The target is a DUF1877 family protein from an unclassified Streptomyces.

Target sequence: MARYIVIFLAPDDETAAATRLQGPGEAFESVTCHFMEPDTAIAEWDMYFEEPSAEAPPVEQLYAWRPWPEWVTAPLNDGVEVFALPQRLTRALANATSVELENLAGRWTNRLRSEEGDDMTDDDLLAVLQGIARLAASAVNTGGGLYSWSC

Starting minibinder sequence: RSREEELAFRLAQLDYLFWKYEQTSEEFEAVYEAAKAAGASEEELEKIRKKYGRKLLMILEMIEDVLEKMQ

This is the structural model for those sequences.
């Protein structure tokens, strides 16, 4: 089943790491969404802005993509993960046009349909990306970053 | 972060990734055996093997990435 995922704005890695136990909650501007493997999605978005194309490359190329999103705090054997979005991706999202977000949403949707099958989310993935782009603009304006908390 | 803190951080990441690999392998076996018991075709079973093979491959790639960062 799709995971519960919160993409959120925080001023720095230490503040984001502090959300590990209870999640970002109402204290952080955020977008709530549901899909598998947030680090893979972050890598897909990063790869898109660096190498845009209508069709996603083979999934093996995605798994080799670097830099991979980093944990901001040590994980435990409970499934909770807190990743930082690369700053270049946050800047790209902050500056993305509507057409770029529509194209990314399409490419990402096709990837998720192919890879997640029955676990495919019901979320409006364009709306999710639009929300994340708004958070990204705020991160750039405030000098903060974007992070992913999931359980 | 000190070198000792960095090592502890990377060891925690490896421990988690091994746990995640084990969890994913167990999920694969459960899904695969359930599909078999339900009479899934060989084509359907191959799709399950490929899906979980890619999930396990991703975890192995992450393990390799953490090991590289520890050097």
């Amino acid at each position: 089943m799709a995971r519960y995922i919160v993409i959120f704005l925080a001023p720095d890695d230490e503040t984001a790491a502090a959300t590990r136990l209870q999640g970002p909650g109402e204290a952080f501007e955020s977008v709530t969404c549901h899909f598998m493997e947030p680090d893979t999605a972050i890598a897909e978005w990063d790869m898109y802005f660096e190498e845009p194309s209508a069709e996603a490359p083979p999934v093996e190329q995605l798994y080799a993509w670097r830099p991979w999103p980093e944990w901001v705090t040590a994980p435990l054997n409970d499934g909770v993960e807190v990743f930082a979005l690369p700053q270049r991706l946050t800047r790209a999202l902050a500056n993305a046009t509507s057409v770029e977000l529509e194209n990314l949403a399409g490419r990402w949707t096709n990837r998720l349909r192919s890879e997640e099958g029955d676990d495919m989310t019901d979320d409006d993935l364009l709306a999710v990306l639009q929300g994340i782009a708004r958070l990204a603009a705020s991160a750039v304006n405030t000098g903060g970053g974007l992070y992913s908390w999931s359980c | 972060r000190s070198r000792e803190e960095e090592l502890a951080f990377r060891l925690a990441q490896l421990d988690y990734l091994f746990w995640k690999y084990e969890q994913t392998s167990e999920e694969f076996e459960a899904v695969y055996e359930a599909a078999k018991a339900a009479g899934a075709s060989e084509e359907e079973l191959e799709k399950i093997r490929k899906k979980y093979g890619r999930k396990l491959l991703m975890i192995l790639e992450m393990i390799e990435d953490v090991l590289e960062k520890m050097q």

All structures and effects on binding described here were predicted by computation, and none was measured.

## Trial 1: Positions 6, 8 and 22

With Glu6→Lys, Ala8→Glu and Glu22→Arg in its first helix, the binder ranked far worse than the starting design, which remained the incumbent. None of these positions held steady contact with the target before or after. Elsewhere, the binder's Trp19 stopped resting against the target's Asp78, but the contacts do not explain so large a drop.

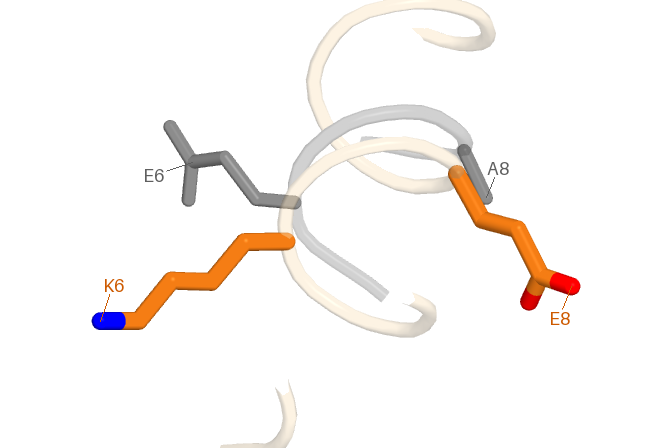
Glu6→Lys and Ala8→Glu, with old side chains gray and new ones orange; target residues, blue in the close-ups, are too distant to appear here. Each close-up shows one of several predicted models, with close polar atoms joined by dashes; the text goes by what most predictions agree on, which may be fewer bonds.

## Trial 2: Positions 9, 16 and 62

Phe9→Leu and Tyr16→Phe in the first helix, with Met62→Asn in the second, gave a far lower predicted affinity. Phe9 had covered the target's Trp71, Thr73 and Ala74, whereas leucine reached only Ala74. Phe16 kept most of the tyrosine's packing but left the target's Gly79 and, lacking a hydroxyl, lost the hydrogen bond to Glu81. Asn62 traded the target's Trp71 for packing and a hydrogen bond with Trp68. Thinner nonpolar cover over Trp71 may have contributed.

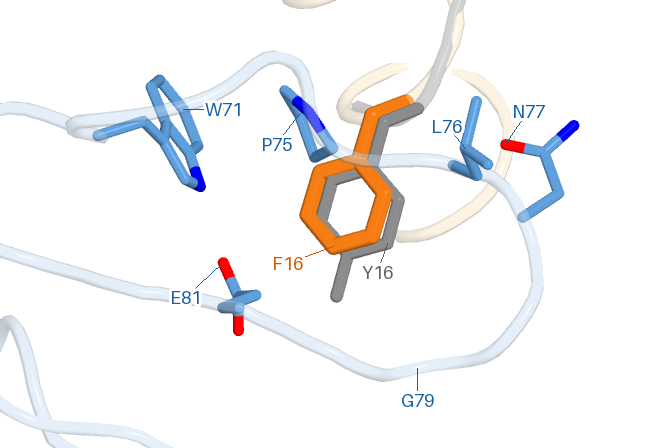
Tyr16→Phe beside the target's Trp71, Pro75, Leu76, Gly79 and Glu81.

## Trial 3: Positions 58 and 61

The second-helix pair Met58→Leu and Glu61→Lys ranked about the same as the incumbent and was not kept. Leucine lay against the target's Tyr63 and Trp68, as methionine had. Lys61 gave up the glutamate's salt bridge to the target's Arg66 and leaned on Tyr63 instead, suggesting that the bridge was dispensable or that its loss was offset.

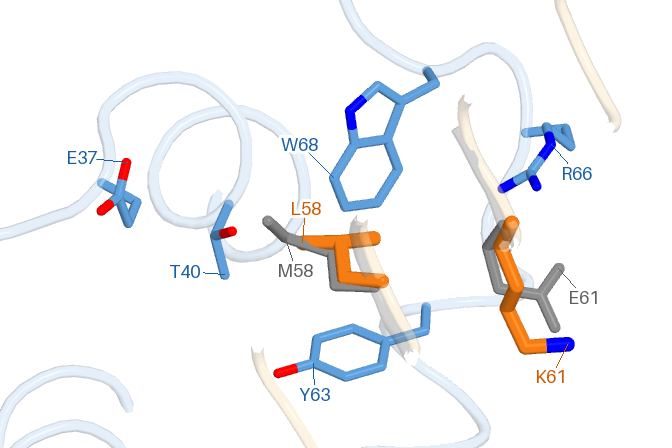
Met58→Leu and Glu61→Lys near the target's Tyr63, Arg66 and Trp68.

## Trial 4: Positions 15, 51 and 57

After Asp15→Met, Lys51→Leu and Leu57→Met, the design ranked far lower. It could not be placed reliably on the target, so its new contacts were unknown. In the incumbent, Asp15 hydrogen-bonded to the target's Asn77, Lys51 bound the Glu116 backbone and the Asp119 carboxylate, and Leu57 lay against Tyr63. Nonpolar side chains at binder positions 15 and 51 could not reproduce those polar bonds, a plausible cost.

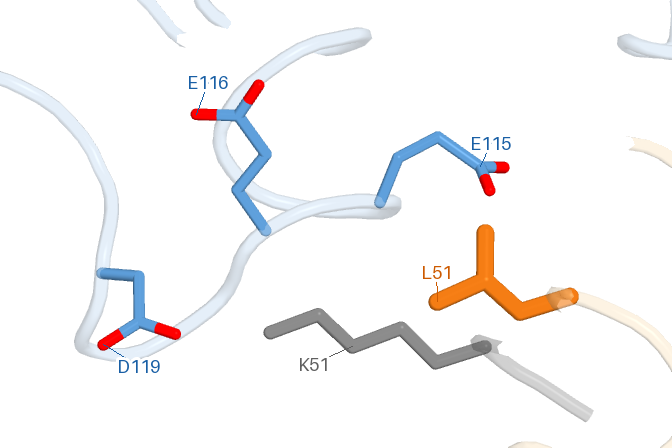
Lys51→Leu with the target's Glu115, Glu116 and Asp119.

## Trial 5: Positions 10, 12 and 15

Predicted affinity was far lower with the first-helix mutations Arg10→Phe, Ala12→Ser and Asp15→Ser. Phe10 made no lasting contact where arginine had paired with the target's Glu70. Ser12 gained a hydrogen bond to the backbone of the target's Pro75, but the short Ser15 only grazed Asn77, aspartate's former partner. The binder's Phe9, Trp19 and Lys20 also lost their respective contacts with Trp71, Asp78 and Glu81, hinting that the whole helix sat less snugly.

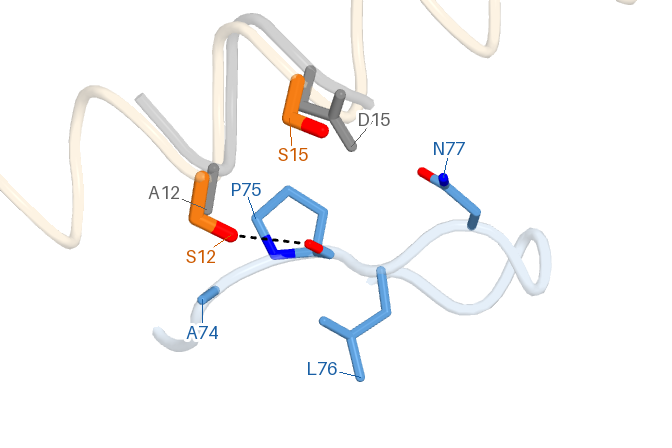
Ala12→Ser and Asp15→Ser along the target's Ala74, Pro75, Leu76 and Asn77.

## Trial 6: Positions 9 and 51

Combining Phe9→Tyr with Lys51→Gln produced a design that ranked far worse. The model found no dependable arrangement for the complex. Tyrosine added a hydroxyl to the ring that had sat on the target's Trp71, Thr73 and Ala74, while glutamine removed the charge that had paired with Asp119. Either could have been responsible.

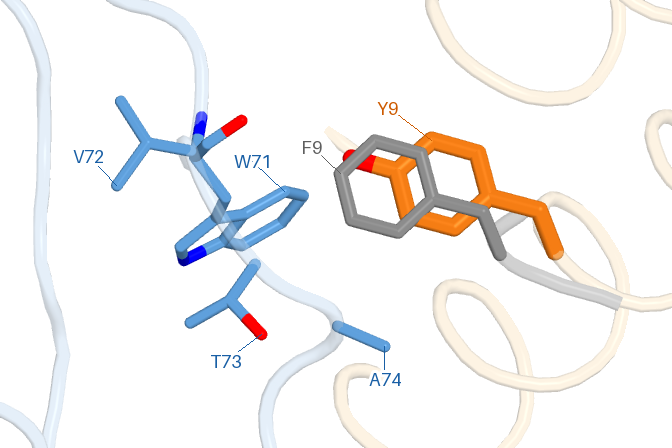
Phe9→Tyr by the target's Trp71, Val72, Thr73 and Ala74.

## Trial 7: Positions 17, 54 and 61

Carrying Leu17→Met, Arg54→Lys and Glu61→Lys, the design ranked better and became the incumbent. Met17 rested on the target's Trp71, as leucine had. Lys54 preserved arginine's packing against the target's Val59 and Glu115 and its salt bridge to Glu115, and added a backbone hydrogen bond with Tyr63. Lys61 dropped the bridge to Arg66 without finding a steady partner.

Elsewhere, the binder's Lys51 gained a salt bridge to the target's Glu116, while Arg10 lost its bridge to Glu70. The added positive charge may have suited this acidic target, although no mutation could be credited alone.

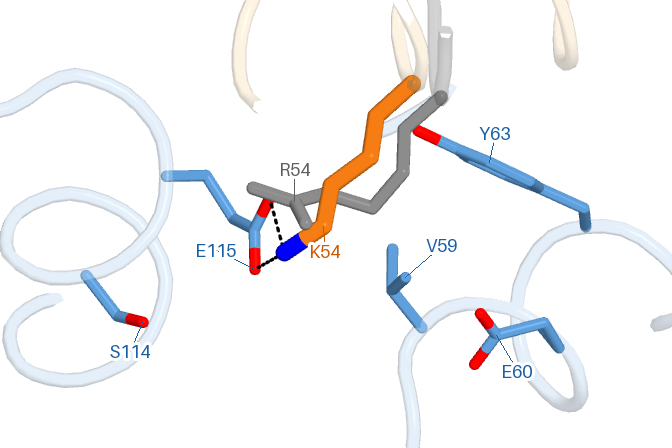
Arg54→Lys among the target's Val59, Tyr63 and Glu115.

## Trial 8: Positions 16 and 57

Tyr16→Ile together with Leu57→Ala ranked far below the new incumbent. No trustworthy binding geometry emerged. Tyr16 had spanned the target's Trp71, Pro75, Leu76, Gly79 and Glu81, and Leu57 had rested on Tyr63. Both replacements were smaller, and isoleucine could not hydrogen-bond to Glu81, so support probably weakened on both helices.

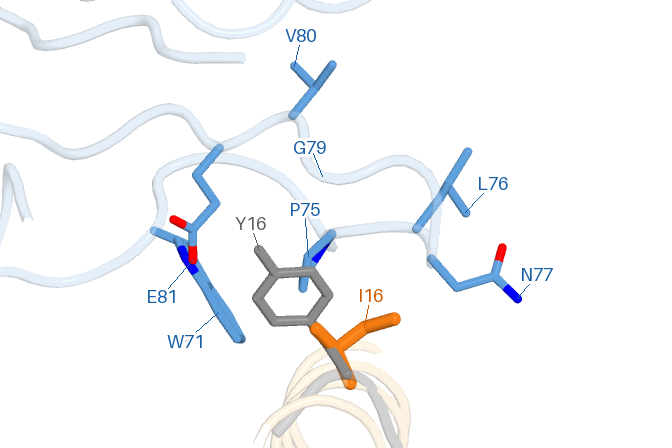
Tyr16→Ile with the target's Trp71, Pro75, Leu76, Gly79 and Glu81.

## Trial 9: Positions 20 and 51

The mutations Lys20→Leu and Lys51→Phe left predicted affinity far lower. Although close to the target's positive Arg3, Lys20 had formed salt bridges with Glu37 and Glu81; leucine merely brushed Glu81. Phe51 settled against the target's Met36, abandoning Glu116 and Asp119. The binder's Lys55 also lost its bridge to Glu116, and Met62 left Trp68, though Arg10 regained Glu70. Greasy side chains appeared to be poor substitutes for lysines facing acidic patches.

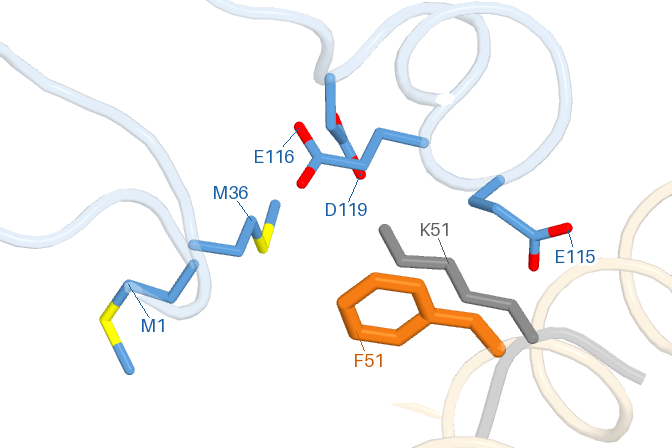
Lys51→Phe near the target's Met36, Glu116 and Asp119.

## Trial 10: Positions 16, 54 and 55

A variant with Tyr16→Glu, Lys54→Arg and Lys55→Arg ranked far worse. Glu16 kept the target's Pro75 and hydrogen-bonded to the Asn77 backbone, but lost the ring's other packing and put negative charge beside Glu81. Arg54 retained its packing without the bonds to the target's Glu115 and Tyr63, and Arg55 exchanged a salt bridge to Glu116 for contact with Met36. The binder's Lys20 and Lys51 lost bridges too, to Glu37 and Glu116. Repulsion and lost packing at position 16 were likely contributors.

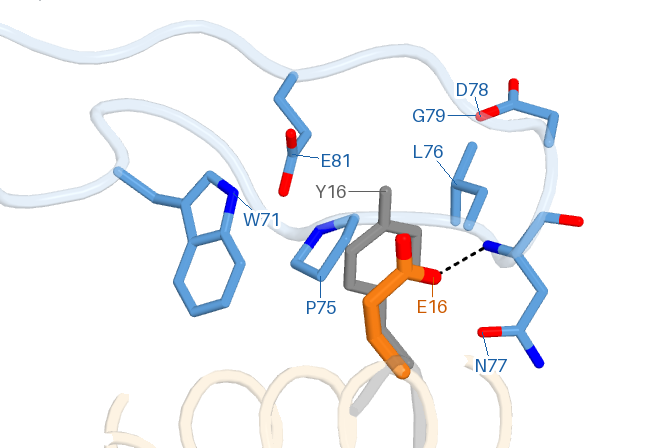
Tyr16→Glu next to the target's Trp71, Pro75, Asn77 and Glu81.

## Trial 11: Positions 12, 13 and 51

The design ranked lower with Ala12→Leu, Gln13→Val and Lys51→Arg. Leu12 pressed on the target's Ala74, which alanine had only skimmed, and Val13 added Trp71 to glutamine's contact with Pro75. Arg51 kept the hydrogen bond to the target's Glu116 backbone but formed no salt bridge with Glu116 or Asp119, so positive charge alone did not seem sufficient there. The binder's Tyr16, Lys54 and Leu57 also lost some packing.

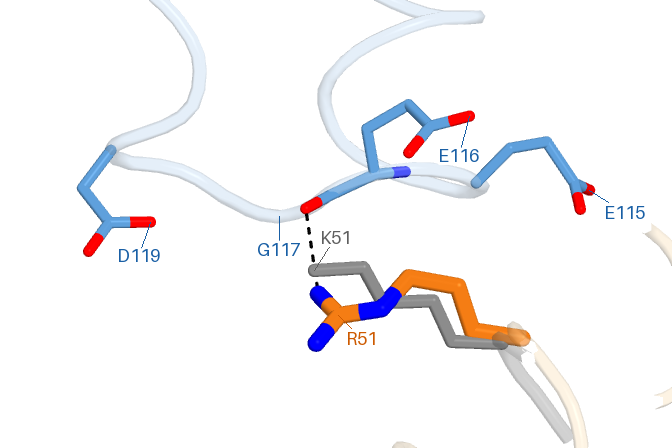
Lys51→Arg beside the target's Glu115, Glu116 and Asp119.

## Trial 12: Positions 55 and 58

Lys55→Arg and Met58→Leu, both in the second helix, gave a higher predicted affinity, and this design became the incumbent. Arg55 kept the salt bridge to the target's Glu116 while also lying against Met36. Where Met58 had touched the target's Tyr63, leucine nestled among Thr40, Val59 and Leu62, a largely nonpolar patch suited to its branched side chain. The binder's Leu57 gained contact with Val59, and Lys54 formed a bridge to Glu44, despite approaching the positive Arg111.

The helix seemed to seat more closely. Each mutation had appeared earlier without a gain, in trials 3 and 10, so the benefit probably depended on the accompanying residues.

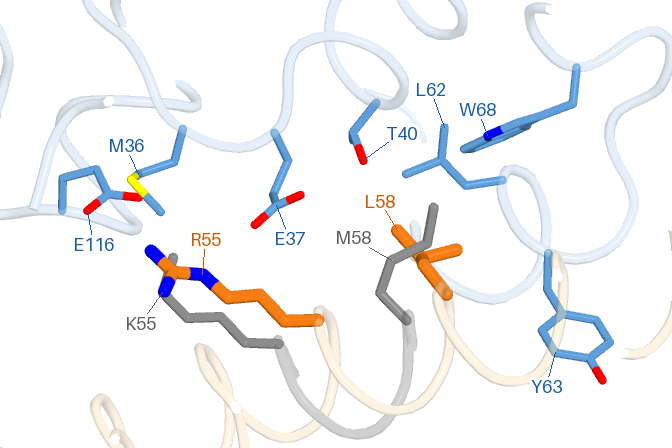
Met58→Leu and Lys55→Arg with the target's Met36, Thr40, Leu62, Tyr63 and Glu116.

## Trial 13: Positions 55, 61 and 62

Introducing Arg55→Leu, Lys61→Ile and Met62→Tyr made the design rank worse. Leu55 touched the target's Met36 and Glu37 but could not bridge to Glu116. In this incumbent, Lys61 lay along the target's Tyr63 and Trp68 and, despite nearby Arg66, hydrogen-bonded to the backbone of Tyr63 and Trp65; isoleucine kept only the Tyr63 packing. Flexible Met62 had fitted among the target's Trp68, Trp71 and Phe83, whereas the bulkier tyrosine reached only Trp68. The binder's Leu58 moved against Tyr63 and Trp68, and Lys54 lost Glu44, suggesting a shifted helix.

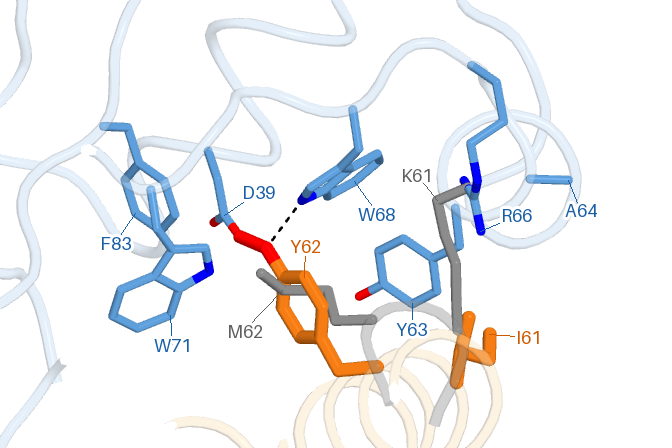
Lys61→Ile and Met62→Tyr near the target's Tyr63, Trp68, Trp71 and Phe83.

## Trial 14: Positions 13, 58 and 61

For Gln13→Glu, Leu58→Met and Lys61→Val, predicted affinity was lower. Glu13 matched glutamine's packing on the target's Trp71 and Pro75. Met58 returned to Tyr63 and Trp68, leaving the patch around the target's Val59, and the short Val61 lost lysine's hydrogen bonds and scarcely reached Tyr63 or Arg66. The binder's Lys54 and Leu57 parted from Glu44 and Val59, apparently undoing much of the fit gained in trial 12.

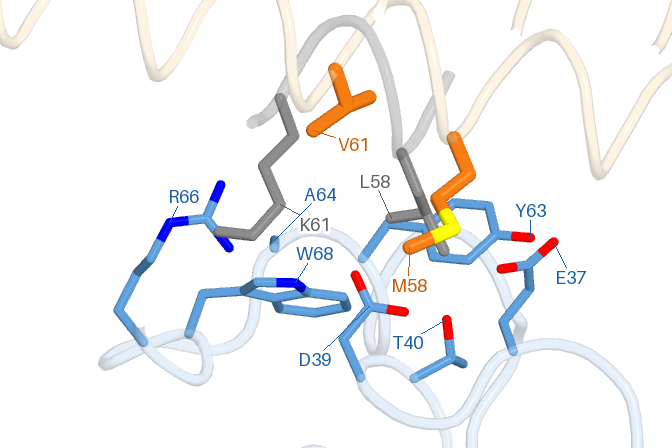
Lys61→Val and Leu58→Met by the target's Thr40, Tyr63, Arg66 and Trp68.

## Trial 15: Positions 16 and 55

Tyr16→Leu paired with Arg55→Gln ranked far lower. Leucine still met the target's Trp71 and Pro75, but not Leu76, Gly79 or Glu81. Neutral Gln55 held neither Met36 nor Glu116. The binder's Asp15 lost its hydrogen bond to Asn77 and Trp19 slipped off Asp78 and Gly79, suggesting that the tyrosine had helped hold its neighbors against this target loop.

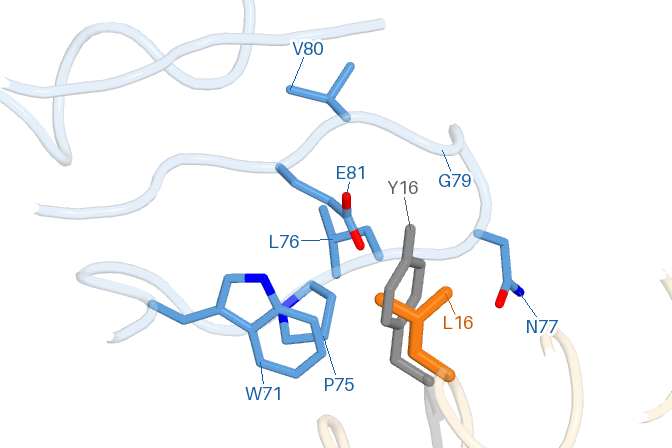
Tyr16→Leu with the target's Trp71, Pro75, Leu76, Gly79 and Glu81.

## Trial 16: Positions 61 and 65

With Lys61→Met and Asp65→Tyr, the binder ranked worse. Methionine lay on the target's Tyr63 and Ala64 but had no amine to offer the backbone. Tyr65 stayed against the target's Arg66 and hydrogen-bonded to Glu70, at the expense of aspartate's salt bridge to Arg66. The binder's Lys54 again lost Glu44, as in the other trials that replaced Lys61, which pointed to Lys61 helping to position the helix.

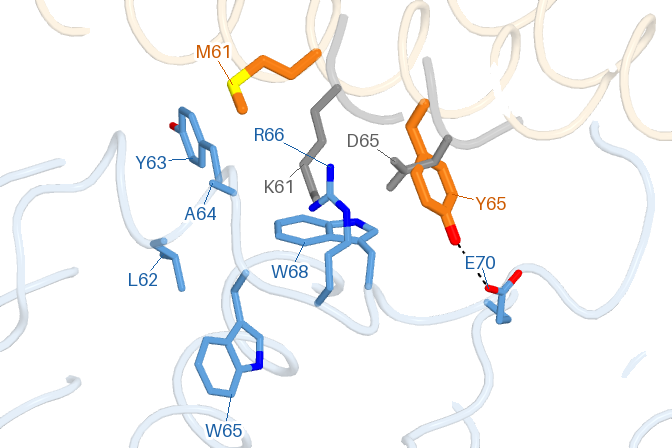
Lys61→Met and Asp65→Tyr near the target's Tyr63, Ala64, Arg66 and Glu70.

## Trial 17: Positions 9 and 57

Phe9→Ile and Leu57→Arg resulted in a far lower predicted affinity. Isoleucine only grazed the target's Ala74, losing the ring's contacts with Trp71 and Thr73. Arg57 found a salt bridge to the target's Glu60 but gave up Val59 and Tyr63. The binder's Lys54 lost Glu44, Leu58 left Val59, and Lys61 lost its hydrogen bond to Tyr63. The new ion pair apparently could not repay these losses.

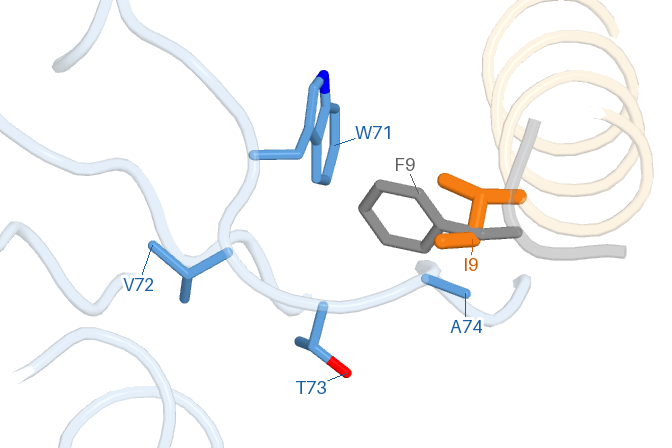
Phe9→Ile beside the target's Trp71, Thr73 and Ala74.

## The resulting design

The best design was that of trial 12, which carried Leu17→Met, Arg54→Lys, Lys55→Arg, Met58→Leu and Glu61→Lys. It ranked better than the start, and its interface was predicted with confidence.

Final sequence: RSREEELAFRLAQLDYMFWKYEQTSEEFEAVYEAAKAAGASEEELEKIRKKYGKRLLLILKMIEDVLEKMQ

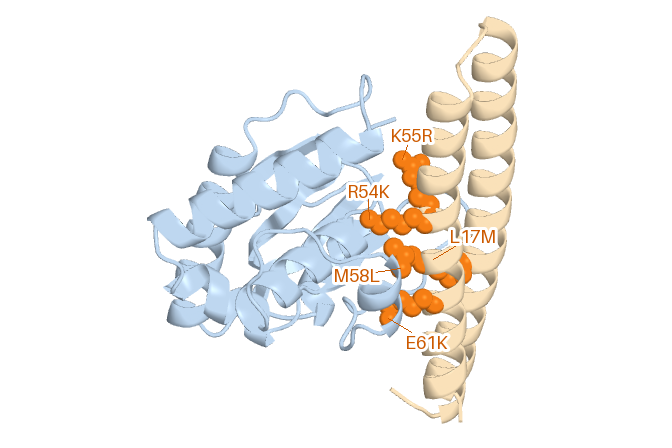
The whole final complex, with the target pale blue, the binder pale orange and side chains that differ from the start as orange spheres.

## What the predictions favored

Mutations always came in groups, so preferences at single positions remain inferences. On the binder's first helix, the predictions favored Phe9 and Tyr16 against the target's stretch from Trp71 to Glu81, with the tyrosine offering both a broad ring and a hydroxyl. Every design replacing either ranked far worse. Around them, the best design had Met17 on Trp71, Trp19 on the loop, Asp15 hydrogen-bonded to Asn77, and Lys20 paired with Glu37 and Glu81.

On the second helix, the predictions favored positive side chains facing the target's Glu44, Glu115, Glu116 and Asp119: lysine at binder positions 51 and 54, and arginine at 55. They also favored leucines at 57 and 58 around the target's Val59, flexible Met62 among Trp68, Trp71 and Phe83, Lys61 reaching the backbone of Tyr63 and Trp65, and Asp65 opposite Arg66.

The predictions argued against shrinking the aromatic anchors, placing an acid beside the target's Glu81, or trading charged and hydrogen-bonding residues for nonpolar ones. Even positions without steady target contact were not safe to change freely.